Client: The target is an M91 family zinc metallopeptidase from Streptomyces, possibly just one domain of it, and the binder is a nanobody.

Target sequence: MGNARTLRISVGLAVLTTLSSVGLITGTAPSAQALISVSPQASSAFGKCMKNYRAEDESGDPLNIVRYLEFNPHNVKIVLNNGAPQDPGDSFTRPADDDWADAQNGSGTDSVIAWNSTDTRPMSDGPRRDPCAQLYHEMAHALDMARGTLNLHWCRGAPRIQTDEVVAVFAENAYRSYRNLPTRTAYGTESGPAKLPDSVDDC

Starting design: QVQLVESGGGLVQAEGSLRLSCLVSGDPLDMNDIGWYRQAPGKQREFVARIINEGITNYADSVRGRFTISKDNSKKTLYLQMGSLQPEDTAVYYCRLLDYRAYWGQGTQVTVSS

Modelled complex:
Amino acid sequence: MGNARTLRISVGLAVLTTLSSVGLITGTAPSAQALISVSPQASSAFGKCMKNYRAEDESGDPLNIVRYLEFNPHNVKIVLNNGAPQDPGDSFTRPADDDWADAQNGSGTDSVIAWNSTDTRPMSDGPRRDPCAQLYHEMAHALDMARGTLNLHWCRGAPRIQTDEVVAVFAENAYRSYRNLPTRTAYGTESGPAKLPDSVDDC
Amino acid sequence: QVQLVESGGGLVQAEGSLRLSCLVSGDPLDMNDIGWYRQAPGKQREFVARIINEGITNYADSVRGRFTISKDNSKKTLYLQMGSLQPEDTAVYYCRLLDYRAYWGQGTQVTVSS
């Protein structure tokens, strides 16, 4: 679980100290969702996922991704991409201003998650999709964008997969394990499924 | 197409006040992440204030206590009430809406004279 170590090392303790700084924002009530904005259409589905991430109080957010997003200075906007019944949408994350450089260079940037909140389709390269696991996957991308740590290079230990997707699938698997959902062992590519590495550190 | 148009900028003396407006037109999903940024000559654009979700507000430290952000959803208008203005507040002020993507206005000039 190498990337969990990378995600934990520099941010966990600092995020706790910035919680007291949120109270300095004039007129703002302290809310677990103050720095994550959500379209009205996504609000109910997002609320259900947030109960999962927080309801057990222990590890519904096993890599502290939601916690770090709520206390970092870059916003994440969540909008739906459910598509039509005959043409369901995919979930994805992108920099809000197309600031791909700031997503990678340590500066950080805001992001938008386009989320299919009803997606339970089987995956050809793994278990059935779960909307909250999928949202957690996208939040891992958003956290990398917020920190400027998004890594789009190919993973050395899995050279058909980009490192950012290895990171996000490992985050997704941490959530899936917490929920007793089957975990992913591969990632879909144009040339067929590629096996995940043993650890993000192998990238 | 979502469009943002700022107004209300101008020249004002130090310690004065201005009220900026930003009219949002087109079909945005919502106004749940909307705010003001500014860019002084020779500097990078910087965050000023934003409203998130149901009215949670964030302010840059440099403007906290002097500026007040608000919105009127029925008029699709964002406001920035700027008080106790200083020469350091001189900048082009931009409205920004975060929707499917970020949308930016063209900016309005604020100049604070000594």

How does the nanobody sit?

Consultant: Every structure and binding effect here is a computed prediction, not a measurement. Numbering runs sequentially along each chain, with no antibody scheme.

The binder's CDR1 and CDR2 lie along the target's stretch from Ala34 to Pro40. Binder Asn32 and Asn53 hydrogen-bond to its backbone, and binder Asp33 to target Ser37 and Asn75. CDR3 covers neighboring strands and a loop, with binder Leu98 against target Lys77, Ala96 and Val112. Salt bridges join binder Asp30 and Asp99 to target Lys77, and binder Arg96 to target Asp97 and Asp110.

Each design is compared with the parent, meaning the best design so far.

Client: Is this binder improved by L29D?

Consultant: It appears not; predicted binding hardly changes. In CDR1, Leu29 rests against target Val79, whereas the aspartate only grazes target Gln41. Binder Tyr100 gains a hydrogen bond to the backbone of target Leu80, which may offset the lost hydrophobic contact. The parent stays.

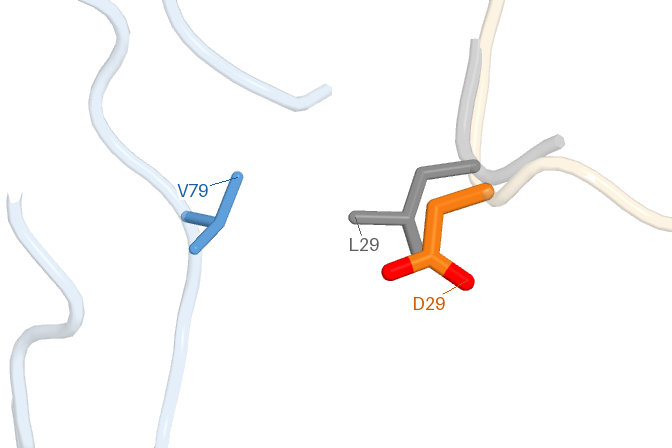
L29D near target Val79, with the old side chain gray, the new one orange and target residues blue. Dashes in these pictures mark polar contacts in a single prediction; the text goes by what most predictions agree on, which may be fewer bonds.

Client: Would Y59R hurt how this binder sticks to the target?

Consultant: Yes, it's predicted to hurt. Neither tyrosine nor arginine at this CDR2 position keeps a steady contact with the target, so the contacts don't explain the loss. Tyr59 stays.

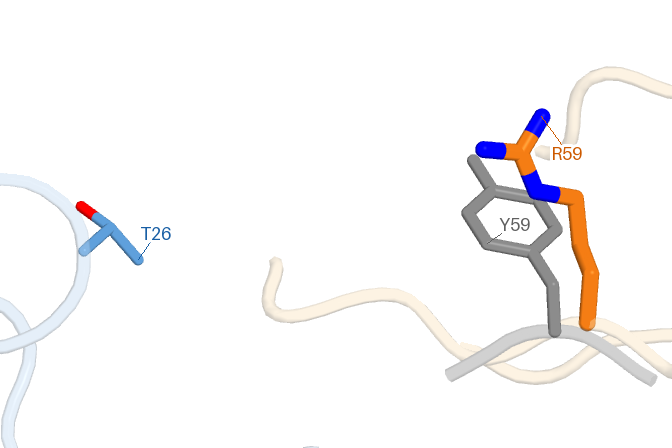
Y59R, shown with target Thr26.

Client: Does L98F/D99T make the binder bind better?

Consultant: No, it's predicted to bind far worse. In CDR3, Phe98 keeps the leucine's contacts, including a backbone hydrogen bond to target Lys77, and also reaches target Asn75 and Asp110. Thr99 gives up the salt bridge to Lys77 and makes only glancing contacts.

The binder shifts, losing the bridge from its Arg96 to target Asp97 and the hydrogen bond from its Asp33 to target Asn75. Perhaps the rigid ring fits poorly, but neither change can be blamed alone. Both are dropped.

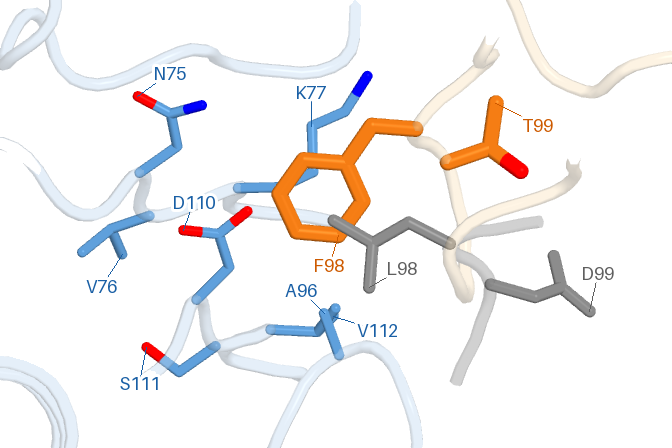
L98F/D99T among target Asn75, Lys77, Ala96, Asp110 and Val112.

Client: Suppose someone swapped in R101I. Would that be an upgrade for binding?

Consultant: No, the prediction is more of a wash. CDR3's Arg101 sits close to target Arg94, positive beside positive. Isoleucine removes that pairing and leans against Arg94 instead. The repulsion may cost little to begin with, since long, flexible side chains can turn their charges toward water. Arg101 stays.

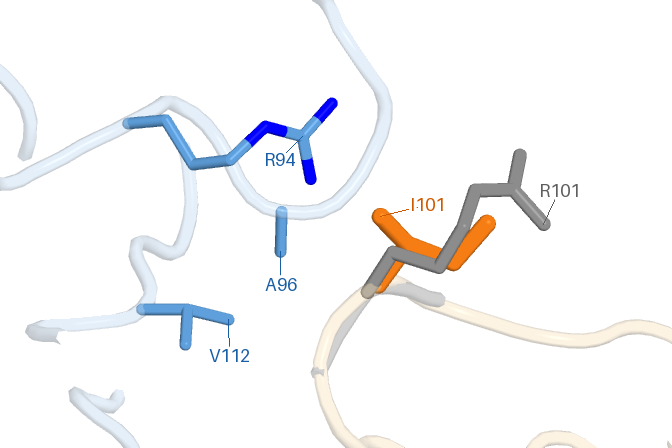
R101I beside target Arg94, Ala96 and Val112.

Client: Is the binder improved by Y100W?

Consultant: It appears so; predicted binding strengthens. Tyr100 in CDR3 touches only target Val79. Tryptophan keeps that contact and extends to target Asn81 and Ala114. Its larger double ring probably buries more of this mostly nonpolar patch. This design becomes the parent.

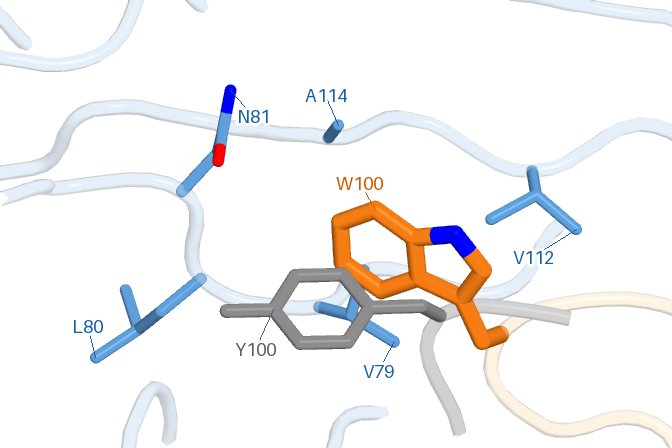
Y100W with target Val79, Asn81 and Ala114.

Client: Would A102S hurt binding?

Consultant: No, likely no real effect on predicted binding. CDR3's Ala102 nestles against target Ala96, and their backbones share a hydrogen bond. Serine preserves both, and its hydroxyl bonds to target Asp97. Elsewhere, binder Arg50 gains a bond to the backbone of target Leu35, while binder Asp33 loses its bond to target Asn75. The gains and losses may cancel. Ala102 stays.

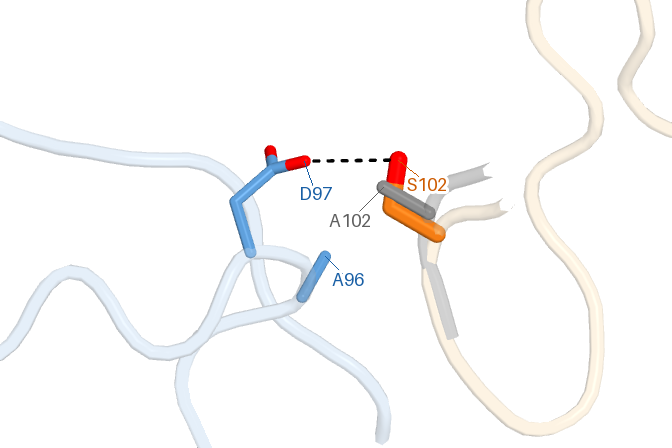
A102S next to target Ala96 and Asp97.

Client: Does I56R make it bind better?

Consultant: No, it's predicted to bind worse. In this parent, CDR2's Ile56 has no lasting target contact, while arginine reaches target Leu35. An extra contact need not help: a leucine offers the charge no partner, which may be the cost. The change is dropped.

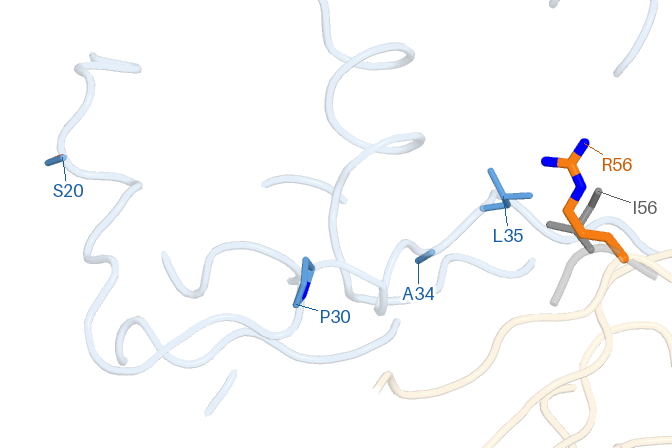
I56R near target Ala34 and Leu35.

Client: Would swapping in I52V be an upgrade?

Consultant: No, it's modelled as about even. Ile52 in CDR2 lies against target Leu35, and the shorter valine meets target Ser37 instead. Both side chains are hydrophobic and branch close to the backbone, and one small contact seems to replace another. Ile52 stays.

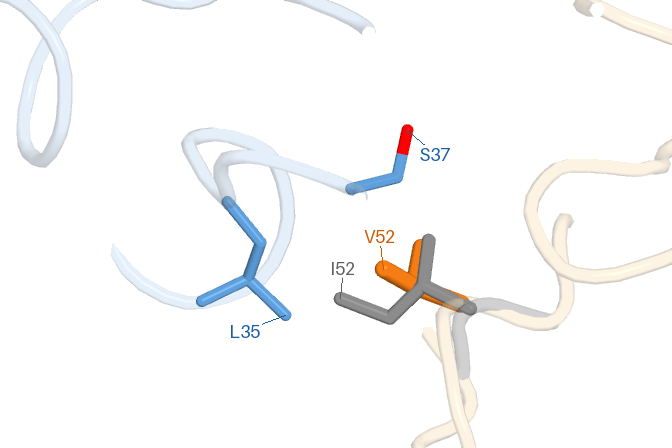
I52V with target Leu35 and Ser37, the old binder laid onto the new pose.

Client: Is the binder improved by T57I?

Consultant: It appears not; predicted binding worsens. This CDR2 position makes no steady target contact as threonine or isoleucine, so the interface offers no explanation. The threonine is kept.

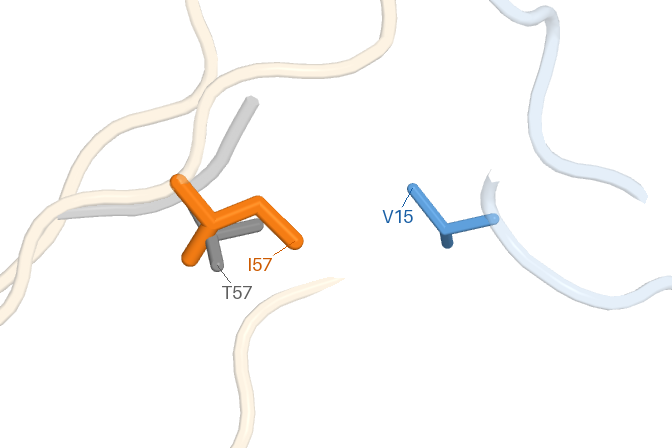
T57I with target Val15, the old binder laid onto the new pose.

Client: Would N32H/R101Y hurt?

Consultant: Yes, it's predicted to hurt badly. In the parent, CDR1's Asn32 hydrogen-bonds to the backbone of target Val38, and CDR3's Arg101 sits by target Arg94. With both changed, no reliable binding pose emerges, so there are no new contacts to read. Position 101 tolerates isoleucine, which casts some suspicion on the histidine, but tyrosine is bulkier and could also be responsible. Neither is kept.

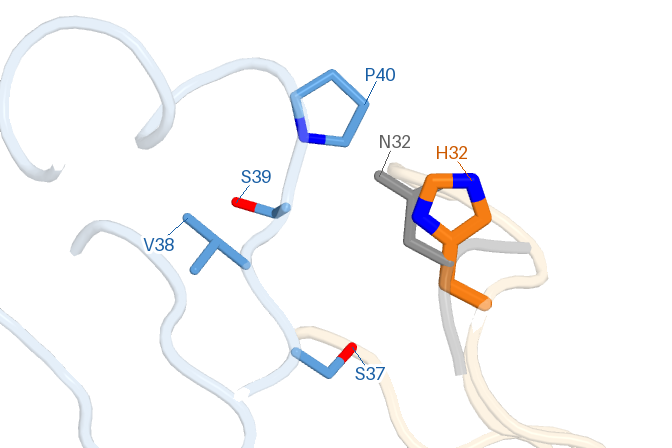
N32H beside target Ser37, Val38, Ser39 and Pro40.

Client: Does T57D make it bind better?

Consultant: No, it's expected to bind far worse. Like threonine, aspartate has no steady hold on the target here, yet the salt bridge between binder Asp99 and target Lys77 disappears. Since both hydrophobic and acidic replacements fare poorly, Thr57 may support the binder's own shape, though the contacts can't establish that. It stays.

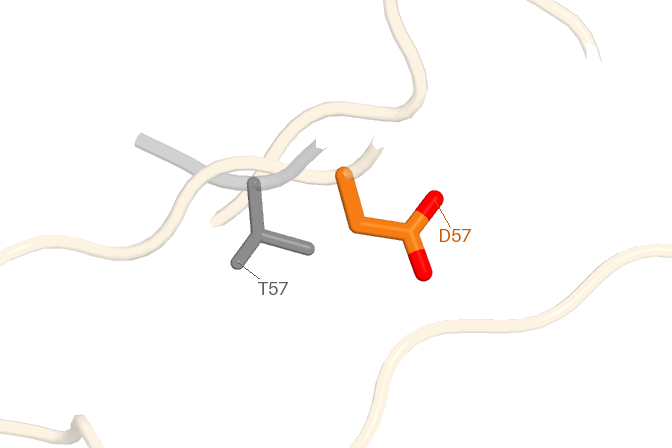
T57D, with no target residue close enough to be drawn.

Client: Suppose someone swapped in L98M/D99Y. Would that be an upgrade?

Consultant: Yes, a predicted upgrade. Met98 retains the leucine's backbone hydrogen bond to target Lys77 and its contacts with target Lys77 and Ala96, but loses Val112. Position 99 trades its salt bridge to Lys77 for a tyrosine lying against target Val79. Meanwhile, binder Asn32 gains contact with target Pro40, binder Leu29 leaves Val79, and binder Asp33 loses its bond to target Asn75.

Flexible methionine may fit comfortably while the ring covers a hydrophobic spot, but the credit belongs to the pair. Evidently a design can improve without that salt bridge. Both changes enter the parent.

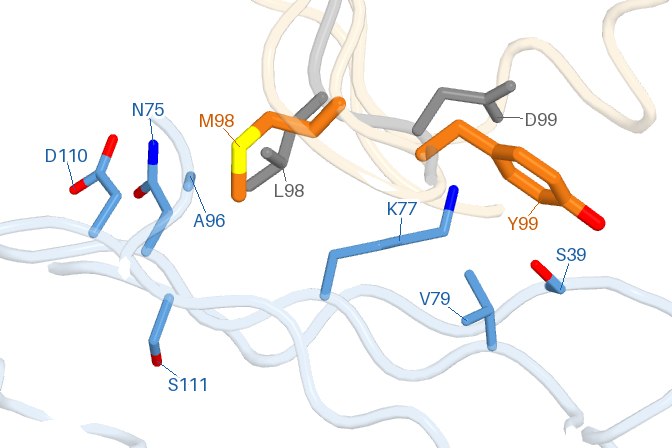
L98M/D99Y with target Lys77, Val79 and Ala96.

Client: Is the binder improved by I52L/N58S?

Consultant: It appears not; predicted binding worsens sharply. In this parent, Ile52 touches target Leu35 and Ser37, whereas leucine touches Ala34 and Leu35. Also in CDR2, Asn58 brushes target Gln33, a contact the shorter serine doesn't hold. Binder Asn32 leaves target Pro40, although it and binder Asp33 gain hydrogen bonds elsewhere.

Leucine's different branching could disturb the fit, but these modest shifts don't clearly explain so large a loss or separate the two changes. Both are dropped.

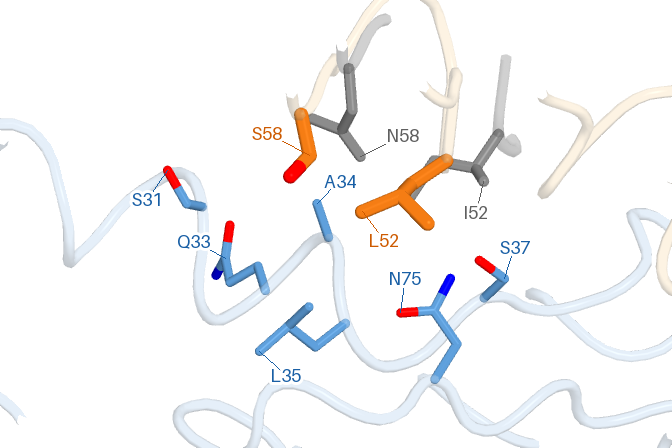
I52L/N58S with target Gln33, Ala34, Leu35 and Ser37.

Client: Would A102S hurt on the current parent?

Consultant: Yes, it's predicted to hurt a great deal. Ala102 still has its close contact and backbone bond with target Ala96, but the serine design has no dependable pose. The same change was neutral before L98M/D99Y, so the altered CDR3 may be less accommodating, though no contacts show how. Ala102 stays.

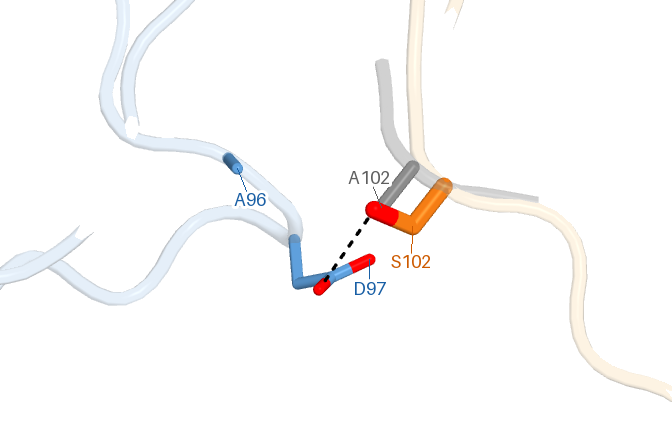
A102S alongside target Ala96 and Asp97.

Client: Does L29D make the current parent bind better?

Consultant: Yes, predicted binding goes up. Leu29 has no steady target contact in this parent. Aspartate lightly touches target Pro40 and Gln41, and binder Trp100 gains contact with target Phe92. Earlier, this change sacrificed a contact with target Val79. Now binder Tyr99 and Trp100 cover that valine, so a water-friendly residue at 29 plausibly gives up nothing. This design becomes the parent.

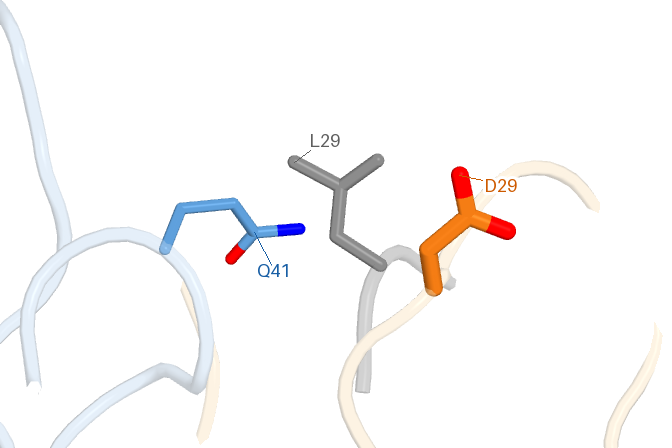
L29D near target Gln41.

Client: Would swapping in N32Y be an upgrade?

Consultant: No, a large predicted downgrade. Asn32 bonds to the backbone of target Val38 and sits against target Pro40, while the tyrosine design yields no trustworthy pose. A bulky ring probably can't reproduce the small amide's fit against the backbone. That would also be consistent with the N32H/R101Y result. Asn32 stays.

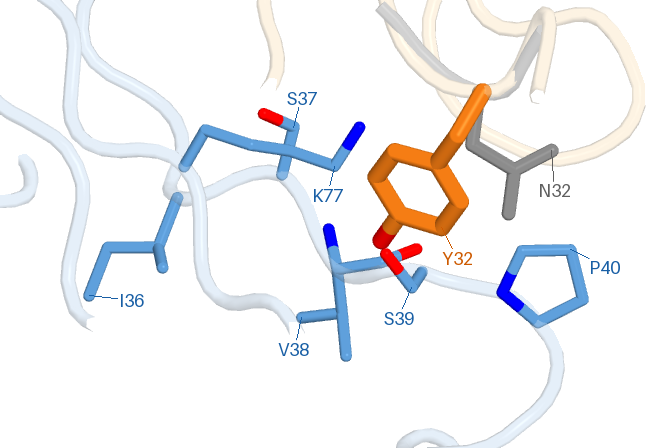
N32Y with target Val38, Ser39 and Pro40, the variant laid onto the earlier design's pose.

Client: Which design is best overall?

Consultant: The one carrying L29D/L98M/D99Y/Y100W. It is predicted to bind far better than the start, and its interface is modelled with confidence.

Final design: QVQLVESGGGLVQAEGSLRLSCLVSGDPDDMNDIGWYRQAPGKQREFVARIINEGITNYADSVRGRFTISKDNSKKTLYLQMGSLQPEDTAVYYCRLMYWRAYWGQGTQVTVSS

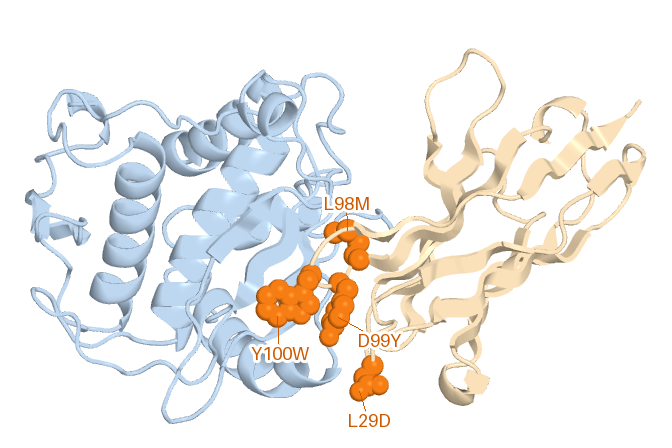
The whole final complex, with the target pale blue, the binder pale orange and side chains that differ from the start as orange spheres.

Client: So what does this target want from a binder?

Consultant: The predictions favor aromatic coverage around target Val79. Binder Trp100 is the clearest case, spanning target Val79, Asn81, Phe92 and Ala114. Tyr99 is favored together with a flexible Met98, and with those in place, position 29 does better as aspartate than leucine.

They also favor keeping the polar framework of the interface. Binder Asn32 and Asn53 bond to the target backbone at Ile36 or Val38, binder Asp33 to target Ser37, and binder Arg50 to target Asn75. Binder Asp30 pairs with target Lys77, and binder Arg96 with target Asp97 and Asp110. Of these, only position 32 is varied, so the rest are supported by their contacts alone. Binder position 102 is safest as a small alanine against target Ala96, and 52 suits isoleucine or valine.

On the binder, the predictions argue against rings at 32, arginine at 56, and the pairs L98F/D99T and I52L/N58S. They favor leaving Thr57 and Tyr59 alone, although neither holds the target. Around CDR3 and position 29, a change is best judged on the current parent, because the same substitution can fare differently once the nearby interface has changed.